Shaping a nanobody against a BrnT family toxin

The target is a BrnT family toxin from Comamonadaceae, a relative of the toxins in bacterial toxin-antitoxin pairs.

Target sequence, possibly one domain of the protein: MELEWDAGKAARNLNEHGVSFEDAALVFYDPGRIEACDGREDYGEDRWATIGFAHSAVLYVVYTVRRGQTIRLISARKANADERKQYRQANRRPEEPAASDCRAEGAIGCRGGHA

Starting binder, a 126-residue nanobody: DVQLVESGGGLVQAGGSLRLSCAASGFTFSDYIMYWGRQAPGKGREWVSGILQLGAFTAYASSVKGRFTISRDNAKNTLYLQMNNLKPEDTALYYCVKPSRPSNRITPRVDEFDYWGQGTQVTVSS

Predicted complex (target, then binder):
Amino acid sequence: MELEWDAGKAARNLNEHGVSFEDAALVFYDPGRIEACDGREDYGEDRWATIGFAHSAVLYVVYTVRRGQTIRLISARKANADERKQYRQANRRPEEPAASDCRAEGAIGCRGGHA
Amino acid sequence: DVQLVESGGGLVQAGGSLRLSCAASGFTFSDYIMYWGRQAPGKGREWVSGILQLGAFTAYASSVKGRFTISRDNAKNTLYLQMNNLKPEDTALYYCVKPSRPSNRITPRVDEFDYWGQGTQVTVSS
Repeated sequence: MELEWDAGKAARNLNEHGVSFEDAALVFYDPGRIEACDGREDYGEDRWATIGFAHSAVLYVVYTVRRGQTIRLISARKANADERKQYRQANRRPEEPAASDCRAEGAIGCRGGHA
Repeated sequence: DVQLVESGGGLVQAGGSLRLSCAASGFTFSDYIMYWGRQAPGKGREWVSGILQLGAFTAYASSVKGRFTISRDNAKNTLYLQMNNLKPEDTALYYCVKPSRPSNRITPRVDEFDYWGQGTQVTVSS
């Protein structure tokens, strides 16, 4: 995963929002992060938003994708209460029958070990 | 069993409006991101809009942004699409989509169209 940002924007973001772009980059490694689209009209490039966990906080991170694969960070802030609720809702396990669950007895891939 | 039943389609003149509904059952509706998709005659499936689990965040295909509004009512297990200023190119079979797992993407990948209804036909005459 390739990430980049403007150092001046990162410094302003840290001053204004208290969030470093180094911490914001960690959101992209959160497997539970939400891709929340920020709308694209009249910007000249695709603009996206994501909500995810970094260290001890849920962050809202705005980014664009450059040259097909490079993520360019634009801004980052702590998620508000509604965004945190959305993150928690998106990461709840759905309730379902456990018929496909790995059972401890007889399942080779689920055995913890041998004494 | 997962069931998705779309309604509200029909024949409408260009510039007109329709409201589509999707009644969902067989799963915990509020756990899932939901989408609207469409398929025009002779074309592949196209993502139209998505909405996160609690309804506060939405996304739209560029061809419909500003004209269509997705919403959901989790108490009624119902997904909606308000379509305004309809154009002949909006003519399509419209269907709601439930991903097979709770998705974290408001804009789906092609392989996330796992459960979808029979659809409701929208025909826009010029």

The site takes in the target's strand residues I34 to C37, the loops on either side, nearby W48, A49, I51 and Y60, and a helical stretch from D82 to N91. Numbering is sequential along each chain, with no antibody scheme applied.

All structures and binding outcomes here are computed, and none has been checked by experiment. Every swap is in the binder, and each mutant is compared with the working design, the best one so far. At first that is the starting nanobody, which has no reliable pose on the target.

1. With L52Y in CDR2 and R105N in CDR3, predicted affinity seems about the same as the working design's. One swap adds an aromatic ring and the other removes a positive charge, but neither binder can be placed with confidence, so there are no contacts to compare. The swaps are not kept.

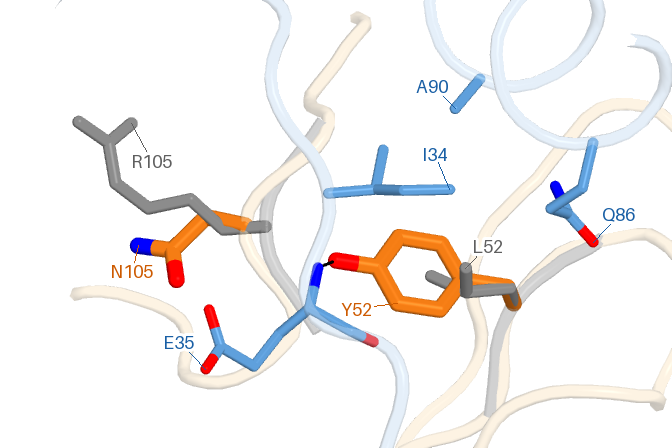
L52Y and R105N near target I34, E35, Q86 and A90, with the binders superimposed, old side chains gray, new ones orange and target residues blue. These views use one predicted model apiece and draw its polar contacts as dashes; the text follows the consensus of the predictions, so the two can differ.

2. The model suggests that D31L in CDR1 and N104F in CDR3 leave affinity lower than before. Both trade a polar side chain for a hydrophobic one. The pose remains uncertain, so contacts cannot explain the decline.

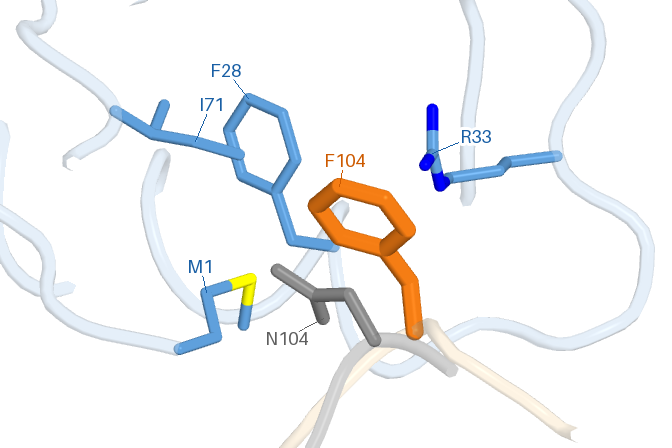
N104F near target M1, F28, R33 and I71, with the binders superimposed.

3. Against the working design, the mutant carrying L52H and R105I shows a loss of predicted affinity. These positions tolerated tyrosine and asparagine in mutant 1, but without a dependable pose we cannot say why this pair fares worse.

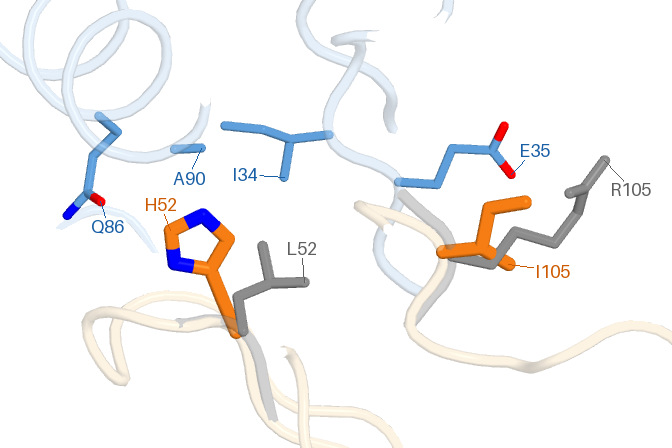
L52H and R105I near target I34, E35, Q86 and A90, with the binders superimposed.

4. Consider L52T with N104E: predicted affinity is lowered. Position 52 becomes smaller and more polar, and 104 acquires a negative charge. Again no trustworthy complex emerges, and either swap could be responsible.

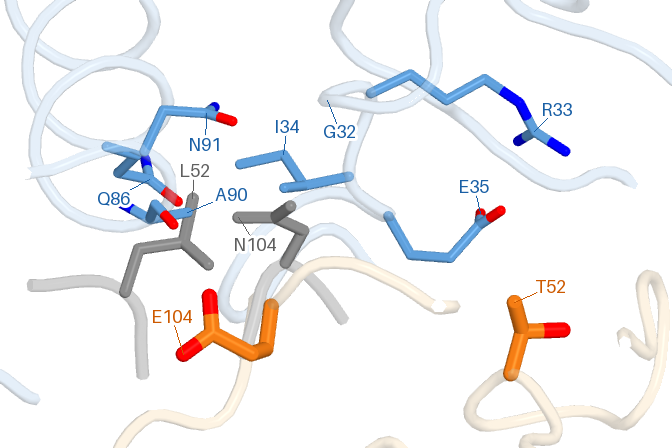
N104E and L52T near target G32 to E35, Q86, A90 and N91.

5. For predicted binding, the combination of Y32W, L54K, T58I and I106F is detrimental. It alters all three CDRs, mostly adding bulk, and still yields no settled pose to interpret. The starting nanobody remains the working design.

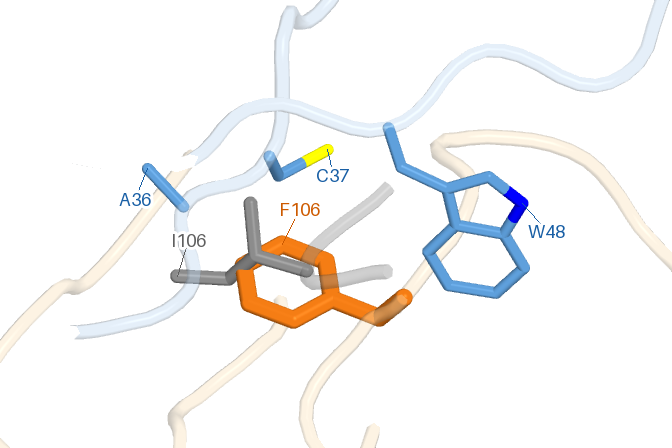
I106F near target A36, C37 and W48, with the binders superimposed.

6. Our model estimates that G55D in CDR2 and N104R in CDR3 boost binding. A credible pose now appears. The binder's R104 rests against target G32 and R33 and hydrogen-bonds to N91 and the backbone of A90, while its own backbone pairs with that of E35. Arginine is long and rich in hydrogen-bond donors, which may help it link the target's strand to its helix. D55 makes no lasting contact, so R104 is the likelier contributor. This mutant becomes the working design.

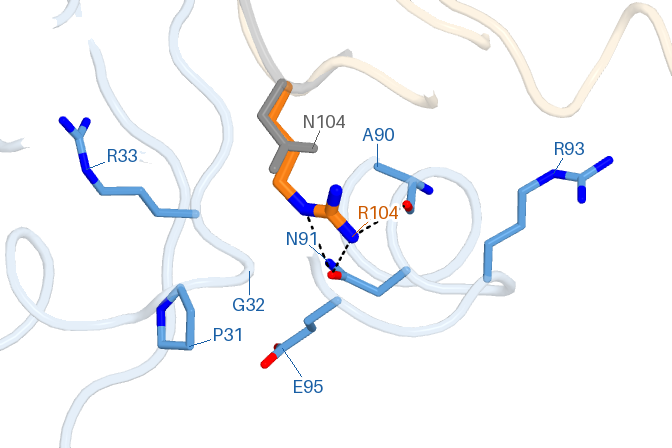
N104R near target P31, G32, R33, A90 and N91, with the binders superimposed.

7. With S30M in CDR1 and the reversal D55G, modelled affinity appears about the same. M30 keeps serine's backbone hydrogen bond to target Q89 and adds packing against it, while G55 is as idle as D55. The pose shifts: binder P102 meets target P94, but binder D31 loses its salt bridge to R93. These changes may cancel out. Neither swap is carried forward.

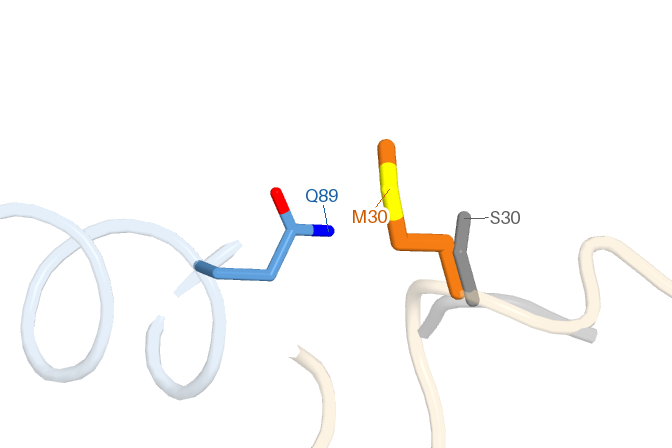
S30M beside target Q89.

8. The model suggests that S30N and R104D leave affinity far lower than before. The pose is no longer reliable. S30 bonded to target Q89 through its backbone, which asparagine could also do, so suspicion falls on 104. A short, negative aspartate cannot replace arginine as a donor to the backbone of target A90.

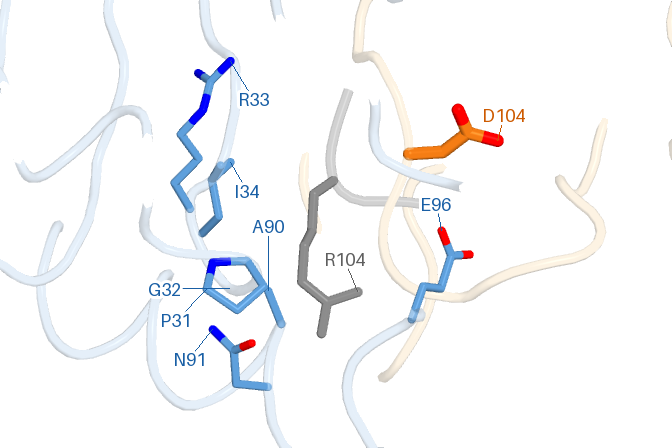
R104D near target G32, R33, I34, A90 and N91, with the binders superimposed.

9. Compared with the working design, the mutant carrying L54V and T58H in CDR2 shows a large loss of predicted affinity. No convincing pose survives. L54 lay against K85, Q86 and Q89 of the target helix and made a backbone hydrogen bond to Q86, whereas T58 only grazed C37. Valine may be too short to cover that surface, though the bulkier histidine could also interfere.

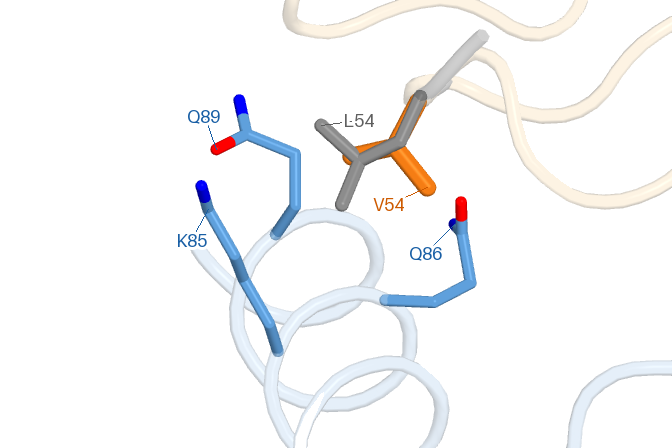
L54V near target K85, Q86 and Q89, with the binders superimposed.

10. Consider L52F with R104H: predicted affinity is raised greatly. F52 retains leucine's packing on target I34 and Q86 and also reaches E35. H104 keeps the backbone pairing with E35, the hydrogen bond to A90 and the contact with G32. It gives up R33 and N91 and packs against I34 and A90 instead. Both rings thus sit on I34, plausibly burying it better, and a positive charge at 104 appears unnecessary.

The pose shifts too. Binder F57 leaves target E83 and gains I34 and E35, and binder A56 meets D82, while binder S30 and Q53 lose their respective holds on Q89 and A90. The credit cannot be divided between the swaps, and both enter the working design.

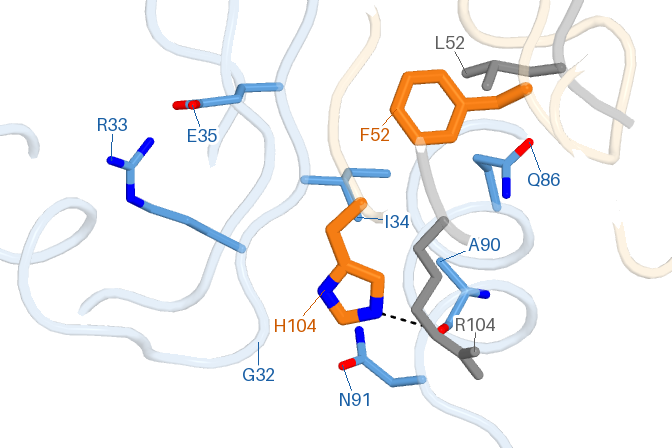
R104H and L52F near target G32 to E35, Q86, A90 and N91.

11. For predicted binding, F57D in CDR2 with S100D in CDR3 is strongly detrimental. The binder loses its defined placement. F57 covered a largely hydrophobic target patch made of I34, E35, A36, A49, I51 and Y60, while S100 had no stable partner. Burying an aspartate there would mean stripping water from a charge, which is the likelier problem.

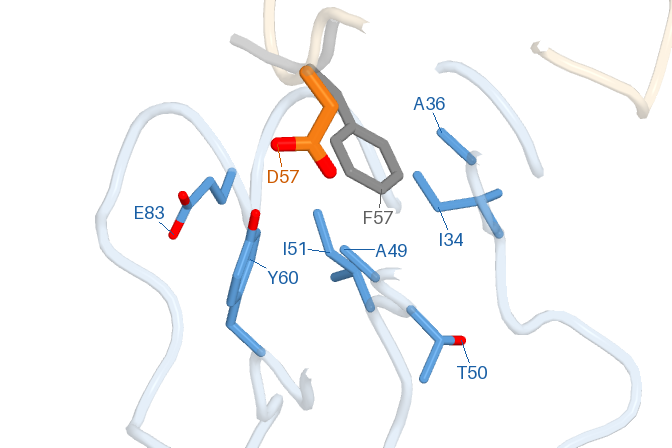
F57D near target I34, A36, A49, I51 and Y60, with the binders superimposed.

12. Our model estimates that S30M, D55G, F57L and R105I together improve binding. In a shifted pose, M30 packs on target Q89 and bonds to it through the backbone, where serine only brushed it. G55 gains a backbone hydrogen bond to Q86. L57 covers less than phenylalanine did, keeping A36 and target Y60. I105 still packs on E35 and W48, giving up arginine's salt bridge to E35 but also its likely repulsion from R33. Elsewhere, binder Q53 regains A90, A56 trades D82 for Q86, and framework K65 meets D38.

S30M and D55G made little difference in mutant 7, and R105I was part of a setback in mutant 3, so context seems to matter. All four swaps join the working design, with none singled out as the cause.

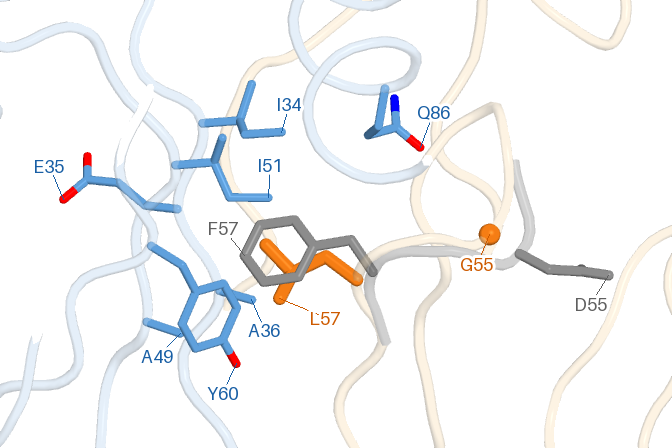
F57L and D55G near target I34, A36, A49, I51, Y60 and Q86.

13. With D31K, F52V, I106V and P108S, predicted affinity appears far lower than the working design's. The complex can no longer be modelled confidently. Valine at 52 probably cannot span target I34, E35 and Q86 as the ring did. The CDR3 swaps may add to the damage, since I106 packed on A36 and paired its backbone with E35 and C37, and P108 rested on C37. D31 had only a glancing contact with Q89.

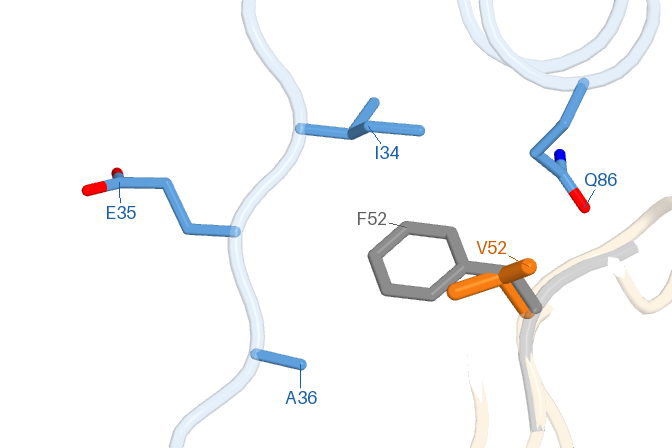
F52V near target I34, E35, A36 and Q86, with the binders superimposed.

14. The model suggests that H104F and P108L leave affinity much lower than before. Here a pose persists. F104 still packs on target I34 and A90, pairs with the E35 backbone and trades G32 for N91, but its ring cannot hydrogen-bond to A90. L108 hardly reaches C37, and binder I106 loses its backbone bond to that residue. New packing of binder L57 on I34 does not compensate. The lost hydrogen bonds are a plausible cause, and both swaps may contribute.

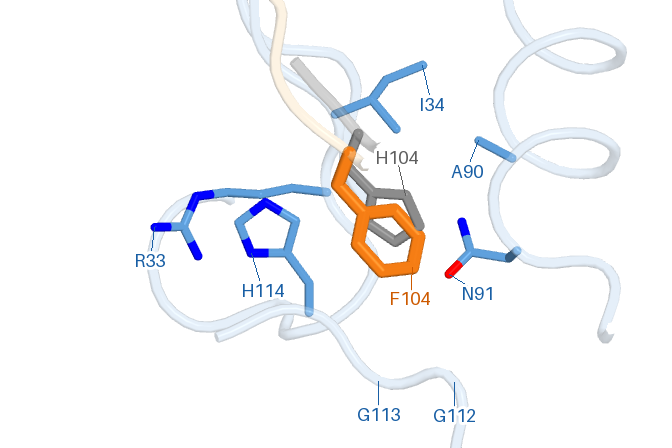
H104F near target R33, I34, A90 and N91.

15. Relative to the working design, the mutant carrying F52W and G55N shows a steep loss of predicted affinity. Its placement is uncertain. Tryptophan may be too large for the space F52 filled between target I34 and Q86. Asparagine might disturb the backbone bond from G55 to Q86, although aspartate was tolerated at 55 in earlier poses.

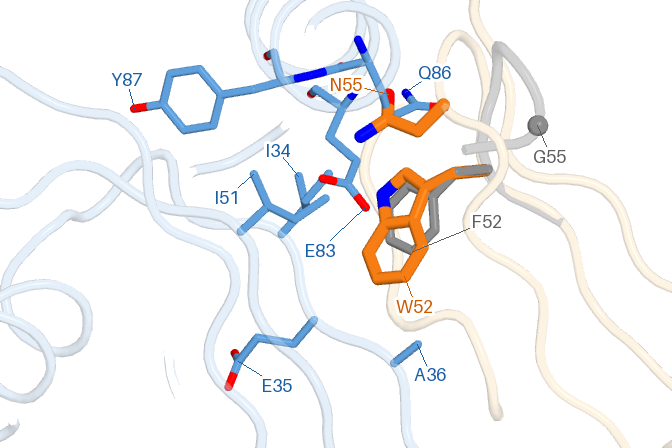
F52W and G55N near target I34, E35, E83, Q86 and Y87, with the binders superimposed.

16. Consider D31K, L54F, P102G and P108M: predicted affinity is sharply lowered. There is no firm pose to inspect. D31 and P102 only skimmed target Q89 and P94, but L54 packed along the helix and P108 against C37. Phenylalanine may fit the helix poorly, and removing two prolines may loosen CDR3. The effects cannot be separated.

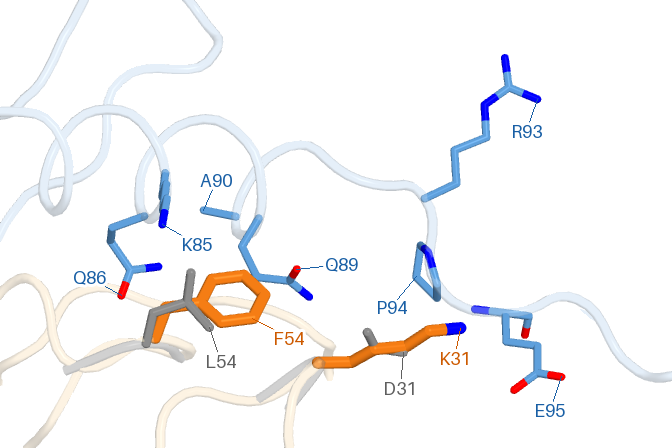
L54F and D31K near target K85, Q86, Q89, A90 and R93, with the binders superimposed.

17. For predicted binding, the set F52H, L54S, A56V and H104N is highly detrimental. The pose again becomes unreliable. Smaller or more polar side chains replace the binder's F52 and H104 on target I34 and its L54 on the helix, while valine adds bulk where A56 lay against E83 and Q86. Lost packing is a reasonable guess, but no single swap can be blamed.

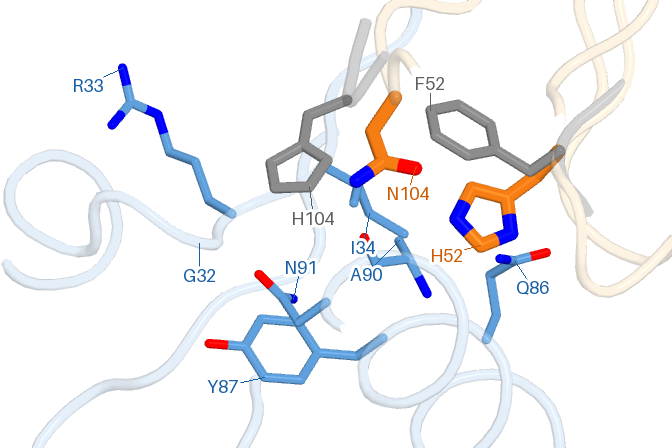
H104N and F52H near target G32, I34, Q86, A90 and N91, with the binders superimposed.

The best design overall is mutant 12, which differs from the start by S30M, L52F, F57L, N104H and R105I. It is predicted to bind far better than the starting nanobody, with moderate confidence in the interface.

Final sequence: DVQLVESGGGLVQAGGSLRLSCAASGFTFMDYIMYWGRQAPGKGREWVSGIFQLGALTAYASSVKGRFTISRDNAKNTLYLQMNNLKPEDTALYYCVKPSRPSHIITPRVDEFDYWGQGTQVTVSS

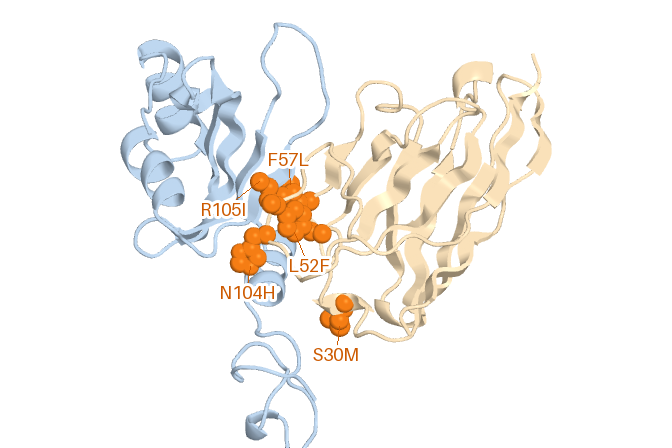
The final complex, with the target pale blue, the binder pale orange and side chains that differ from the start as orange spheres.

The predictions favor a binder that holds the target's strand and helix together. On the strand, the backbones of binder H104 and I106 pair with E35 and C37, supported by I105 on E35 and W48 and P108 on C37. Position 104 seems to want a side chain that both packs and donates a hydrogen bond to the A90 backbone, as histidine and arginine do. Phenylalanine at 52 bridges I34 and Q86, and a hydrophobic residue at 57 covers A36 and target Y60.

On the helix, the favored arrangement has leucine at 54 against K85, Q86 and Q89, with binder Q53, L54 and G55 hydrogen-bonding to Q86, a small A56 beside them and M30 on Q89. In the framework, binder K65 forms a salt bridge with D38, and binder Y60 pairs its backbone with G39.

The predictions argue against acidic residues at 57 or 104, phenylalanine or asparagine at 104, smaller residues or tryptophan at 52, and replacing L54, I106 or P108. Every mutant combines swaps, so these preferences are inferences, firmest where several mutants agree.